Client: The target is p53 and DNA damage-regulated protein 1, from Fungi incertae sedis: MEYIPILTERERLAEDILTNKQLAIDYDRTRNTNREALAKLKKEPLNSQKNVWVNLGDFFVKLEKDNVKTYIEKDQKNLEKEISSLRDTIKQKTMELEKLETGEIKKMKGFELRGITANDLYNITGVNKEFGFDE

The starting nanobody is: EVQLVESGGGLVQPGGSLRLSCAASGFTFRRRSFSWVRQAPGKGLEWIGRISAVGSTNYNPSLKSLVTISRDNSKNTLYLQMNSLRAEDTATYYCATSENSFLLFSFDYWGQGTTVTVSS

The predicted pose of the binder on its target:
Amino acid sequence: MEYIPILTERERLAEDILTNKQLAIDYDRTRNTNREALAKLKKEPLNSQKNVWVNLGDFFVKLEKDNVKTYIEKDQKNLEKEISSLRDTIKQKTMELEKLETGEIKKMKGFELRGITANDLYNITGVNKEFGFDE
Amino acid sequence: EVQLVESGGGLVQPGGSLRLSCAASGFTFRRRSFSWVRQAPGKGLEWIGRISAVGSTNYNPSLKSLVTISRDNSKNTLYLQMNSLRAEDTATYYCATSENSFLLFSFDYWGQGTTVTVSS
């Protein structure tokens, strides 16, 4: 059946979109946590200290505060860049998925000379709304 | 199943260089930060440095000039480059991973380690 390769490609695109959305959410969460860390470094007691303790699970490491601040500021720039790249990729793949779904709707209308409604096709296109990145 | 597998250890002469690898599987590599940690015989754990999910690095100040941490997201692989090796760099080297958050840093998974011996 000529629709099976299209359905497989839709599943692949949908998985890619979901993966990239989750990654963007995780990076945004980190960006917010880093903002809070920078704010804490400006307030007492940390503001007057030269060193901070970083918890690495089973042990702590004492690091120079200015080096920690510089690291977090660099990480914020890298996070901004990666979030922007992920949003662009999600937009591109979403448009690609919509093109496949539009083509599928056109083929289904070509099969049915009467009244196949958008309801039959609506369940196929619901993936875009589920991801929350529709315009 | 989560796996971290270190490789590249061995015998190295003083002054030499070595690159260790950590191959990761069973989780989304791009979501995680990684650290290298070492343990010399009879000693405690020593943190070498870390790399965030987006490539930002931070190092133990006492090792900063000797090491470089990098990652290749396309190969799900973490690297540790070590230069100007000395006898005191003899240790078992571990990679460990955590969620990508500087403030909430705890290692969920550890590799088995790879042994580096620096000797004449």

Consultant: The complexes are all modeled, so structures and binding outcomes alike are predictions, not measurements.

Client: Numbering sequentially along each chain, how does S56N in the binder's CDR2 fare?

Consultant: It is computed to be strongly unfavorable. Binder Ser56 lies against target Tyr71 and Asp75 and hydrogen-bonds to Asp75 and Asn78, whereas the mutant cannot be placed reliably. Asparagine may reach too far for those bonds. The starting design remains the template, the best so far.

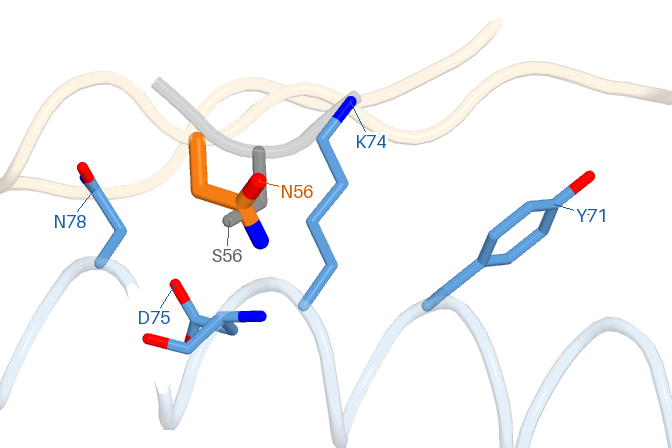
S56N, with the old side chain gray, the new one orange, and target Tyr71, Lys74, Asp75 and Asn78 blue. Dashes in these pictures mark polar contacts in a single prediction; the text goes by what most predictions agree on, which may be fewer bonds.

Client: And S56T at the same position?

Consultant: That substitution is computed to be favorable. Threonine keeps serine's packing and hydrogen bonds and also meets target Lys74. It probably holds the hydroxyl at the same reach while its methyl group covers more of the helix. Thr56 joins the template.

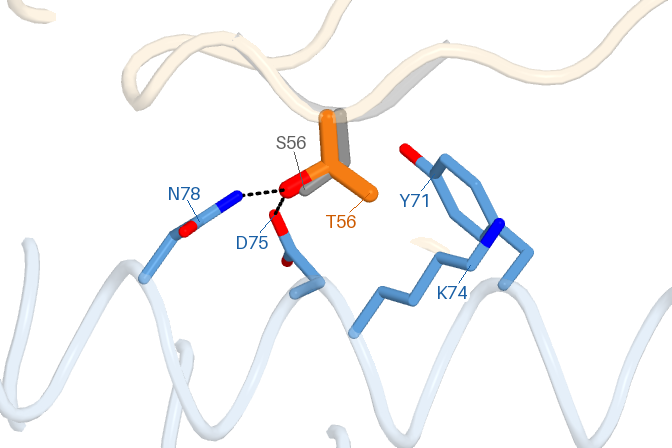
S56T beside target Tyr71, Lys74, Asp75 and Asn78.

Client: What does R30S in CDR1 do?

Consultant: It is computed to be very unfavorable. In the template, Arg30 rests on target Leu23, forms a salt bridge with Glu82, and hydrogen-bonds through its backbone to Tyr27. Serine keeps only the backbone bond, which suggests that arginine's length, charge or both matter.

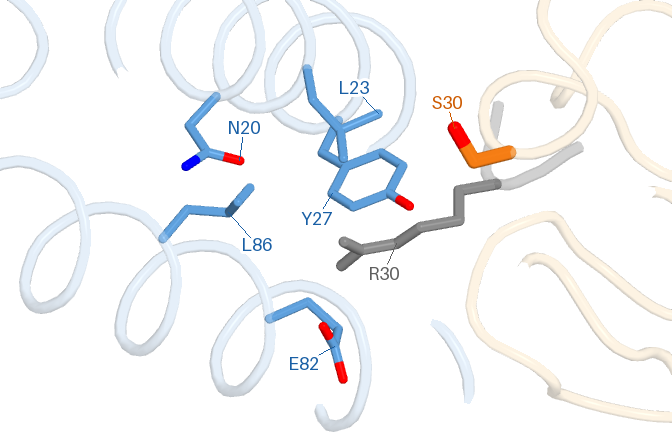
R30S near target Leu23, Tyr27 and Glu82.

Client: How about V54N in CDR2?

Consultant: By a wide margin, this mutant is computed to be unfavorable. Binder Val54 nestles among target Tyr27, Asn78, Leu79 and Glu82, and with asparagine no dependable complex emerges. Burying an amide beside the tyrosine and leucine plausibly strips away its water without enough compensation.

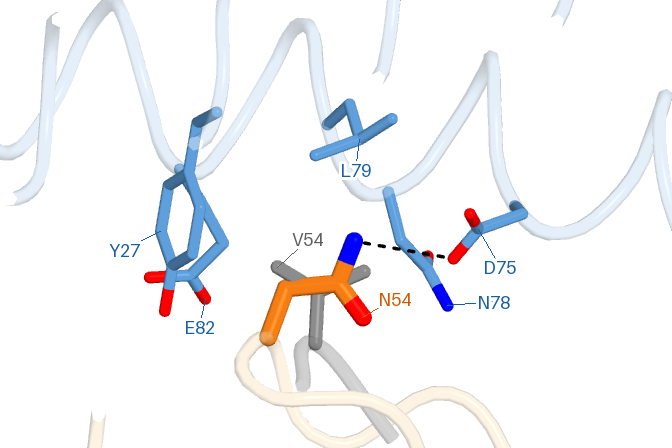
V54N among target Tyr27, Asn78, Leu79 and Glu82.

Client: Moving to CDR3, what about N100G?

Consultant: The effect is computed to be roughly neutral. Binder Asn100 only grazes target Thr30, and glycine makes no lasting contact, though binder Phe102 picks up target Leu63. The asparagine side chain seems to contribute little. The template is unchanged.

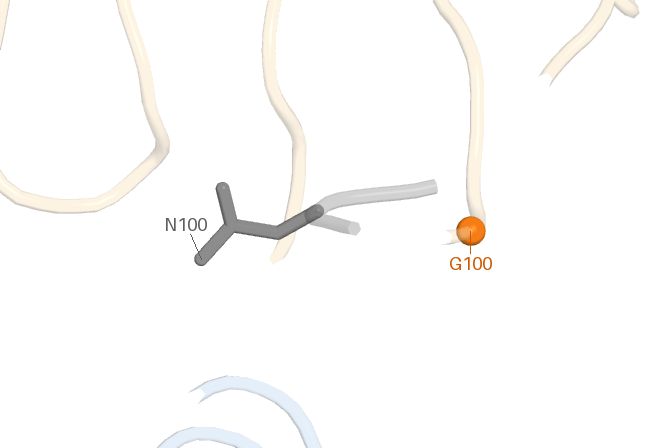
N100G, with the old binder laid onto the new pose and no target residue near enough to draw.

Client: And F102W in that loop?

Consultant: It is computed to be highly unfavorable. Binder Phe102 sits between target Val54 on a strand and Val68, Tyr71 and Ile72 on a helix. The mutant has no trustworthy placement, perhaps because tryptophan's double ring is too large for that hydrophobic pocket.

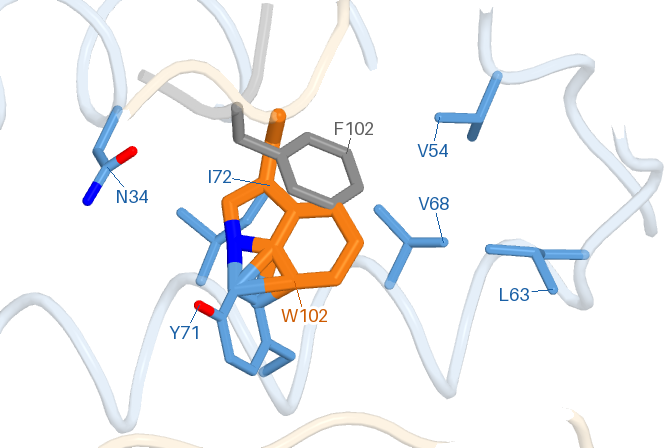
F102W with target Val54, Val68, Tyr71 and Ile72.

Client: What happens with R30S/R31T in CDR1?

Consultant: The pair is computed to be strongly unfavorable. Both binder arginines lean on target Leu23, with Arg30 pairing with target Glu82 and Arg31 with target Asp26. Without them, the binding mode is uncertain. R30S is already damaging alone, so the share of R31T is unknown.

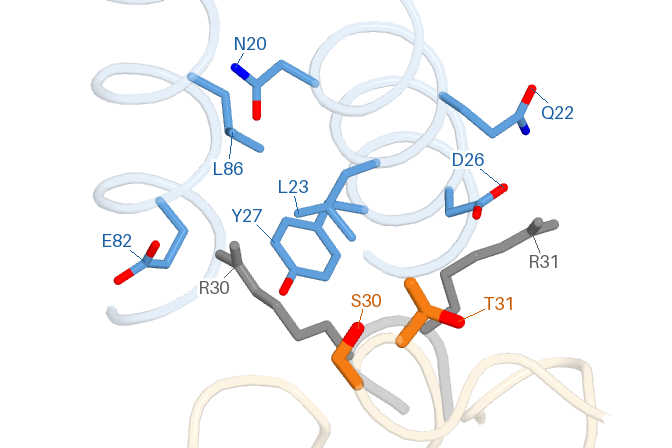
R30S/R31T near target Leu23, Asp26, Tyr27 and Glu82.

Client: How does A53S in CDR2 compare?

Consultant: It is computed to be unfavorable. Binder Ala53 sits against target Tyr27, which serine hardly reaches. Binder Arg50 gains a hydrogen bond to target Tyr71, but binder Arg30 loses its bond to Tyr27, and framework Val37 leaves target Phe59. A plain methyl group appears to suit the Tyr27 ring better.

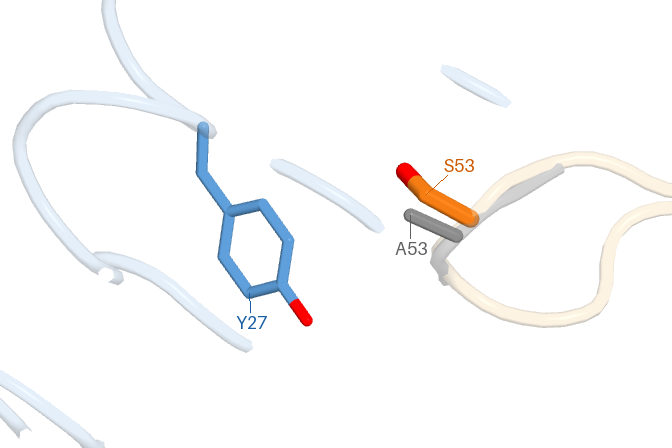
A53S next to target Tyr27.

Client: What about R30S/L103S, spanning CDR1 and CDR3?

Consultant: This one is computed to be very unfavorable. It removes the arginine that meets target Leu23 and Glu82 and the leucine covering target Ala37, and no convincing complex results. R30S could account for that alone, so L103S cannot be judged separately.

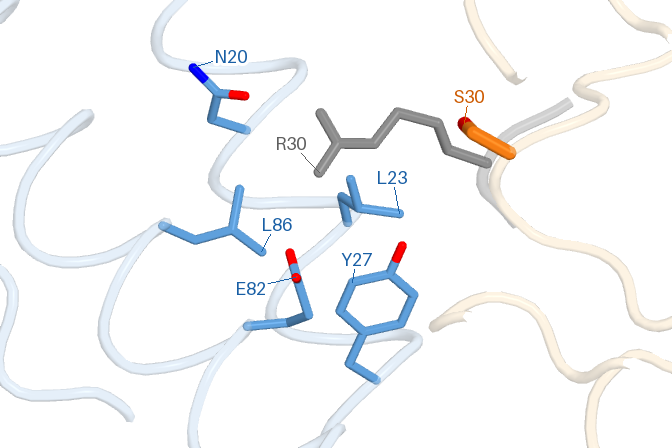
The R30S substitution of R30S/L103S, with target Leu23, Tyr27 and Glu82.

Client: And R31Y/F105I, in the same two loops?

Consultant: Together they are computed to be unfavorable. Binder Tyr31 touches target Leu23 and Asp26 but lacks arginine's salt bridge to the latter. Binder Ile105 keeps target Leu56 while losing phenylalanine's contact with target Val54. Either loss could be responsible, and the template still carries only S56T.

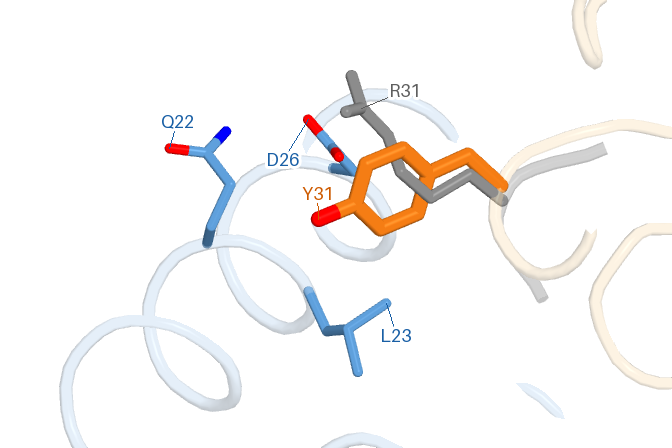
The R31Y substitution of R31Y/F105I, with target Gln22, Leu23 and Asp26.

Client: What comes of L103F/F105M in CDR3?

Consultant: The combination is computed to be favorable. Binder Phe103 retains leucine's contact with target Ala37 and extends to Leu41. Binder Met105 still covers target Val54 and Leu56 and adds a hydrogen bond between its backbone and that of target Asn55. A larger ring and a flexible neighbor may fit this nonpolar surface better, though this comparison cannot divide the credit. Both enter the template.

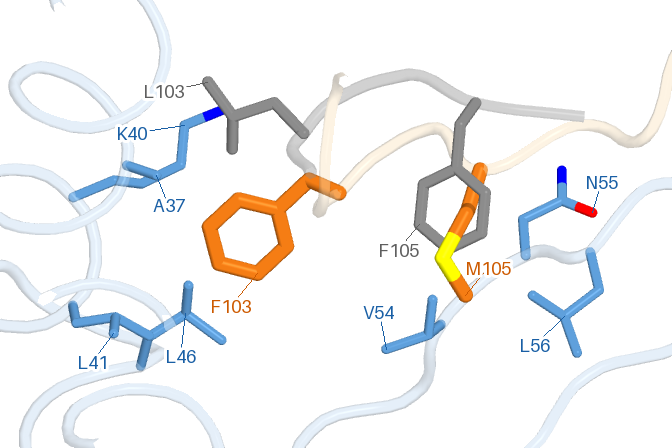
L103F/F105M with target Ala37, Leu41, Val54, Asn55 and Leu56.

Client: How about S101A, close by?

Consultant: S101A is computed to be favorable. Serine only brushes target Thr33, while alanine settles against it. Binder Phe102 also gains a backbone hydrogen bond to target Asn34, and binder Phe103 reaches target Val54 and Val68. Dropping the hydroxyl seemingly lets the loop sit closer. Ala101 is carried forward.

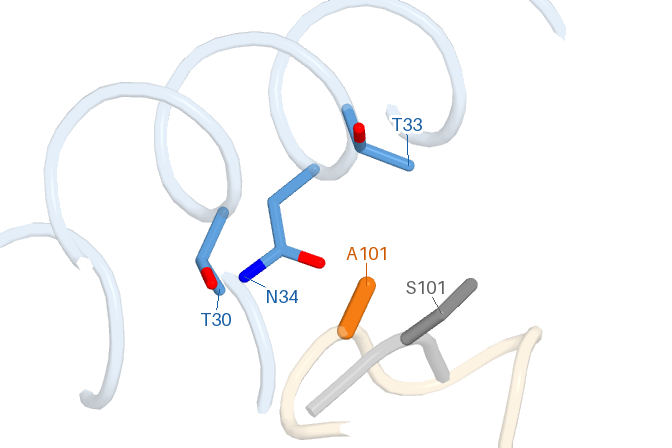
S101A beside target Thr30, Thr33 and Asn34.

Client: What of S52Q/F102V, in CDR2 and CDR3?

Consultant: That mutant is computed to be highly unfavorable. Binder Gln52 keeps serine's hydrogen bond to target Asp75 and adds packing there and on Tyr71. Binder Val102 holds target Tyr71 and Ile72 but loses Val54, Val68 and the bond to Asn34. Binder Arg30 and Ala53 also lose their links to target Tyr27, and binder Phe107 its backbone bond to target Leu56. An underfilled pocket is a likely cause, but glutamine may contribute.

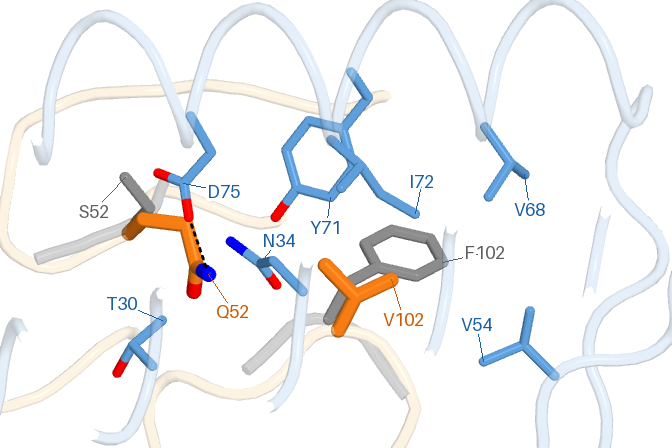
S52Q/F102V with target Asn34, Val54, Val68, Tyr71, Ile72 and Asp75.

Client: What does M105F in CDR3 give?

Consultant: Restoring phenylalanine is computed to be strongly unfavorable. Binder Met105 lies on target Val54 and Leu56, while the mutant finds no reliable arrangement. Earlier templates accommodate Phe105, so the preference probably depends on the loop now containing Ala101 and Phe103.

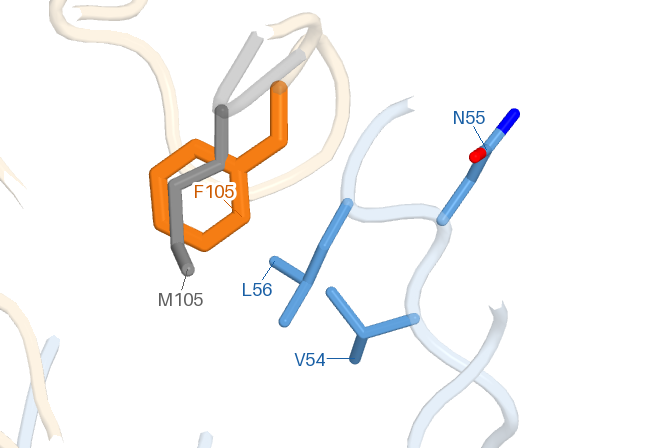
M105F near target Val54, Asn55 and Leu56.

Client: And M105W?

Consultant: Tryptophan is computed to be unfavorable. It keeps methionine's contacts with target Val54 and Leu56 and adds Leu63 and Tyr71, but binder Phe103 comes away from target Val54 and Val68. The two rings may compete for room. The contacts do not explain why tryptophan costs less than the smaller phenylalanine. Met105 stays.

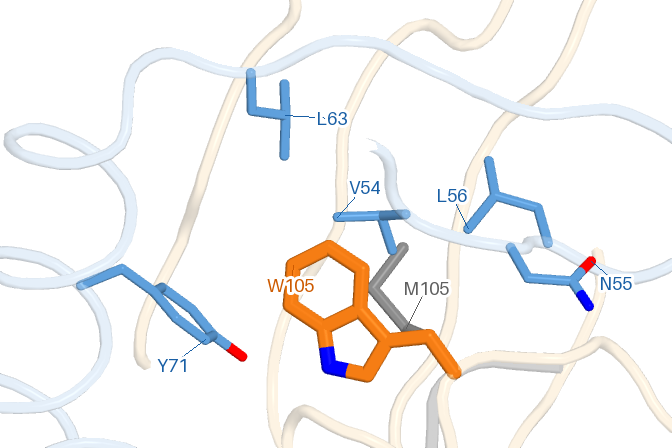
M105W with target Val54, Leu56, Leu63 and Tyr71.

Client: Which design is best overall?

Consultant: S56T/S101A/L103F/F105M, which is computed to be far more favorable than the start and has a confidently modeled interface: EVQLVESGGGLVQPGGSLRLSCAASGFTFRRRSFSWVRQAPGKGLEWIGRISAVGTTNYNPSLKSLVTISRDNSKNTLYLQMNSLRAEDTATYYCATSENAFFLMSFDYWGQGTTVTVSS

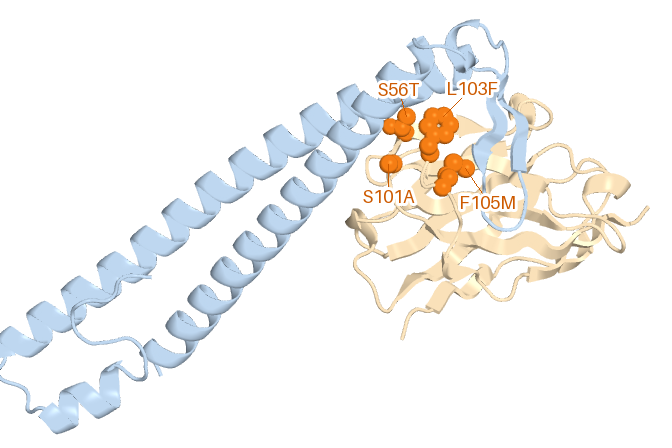
The whole final complex, with the target pale blue, the binder pale orange and the side chains that differ from the start as orange spheres.

Client: So what does this target want from a binder?

Consultant: The predictions favor a closely fitted, hydrophobic CDR3. That means alanine at 101 against target Thr33, phenylalanine at 102 among target Val54, Val68, Tyr71 and Ile72, and phenylalanine at 103 paired with a flexible methionine at 105. Position 100 tolerates glycine. Binder Val37, Leu45, Trp47, Phe107 and Trp110 cover target Phe59, although no substitution tests them.

In CDR2, they favor small nonpolar side chains at 53 and 54 against target Tyr27, and threonine at 56 bonding to target Asp75 and Asn78. In CDR1, they favor arginine at 30 along target Leu23 and, less certainly, at 31 opposite target Asp26.

They argue against serine at binder position 30 or 53, asparagine at 54 or 56, tryptophan and possibly valine at 102, and an aromatic ring at 105 once Ala101 and Phe103 are present. Extra contacts from one side chain appear to be a poor trade when they displace its neighbors.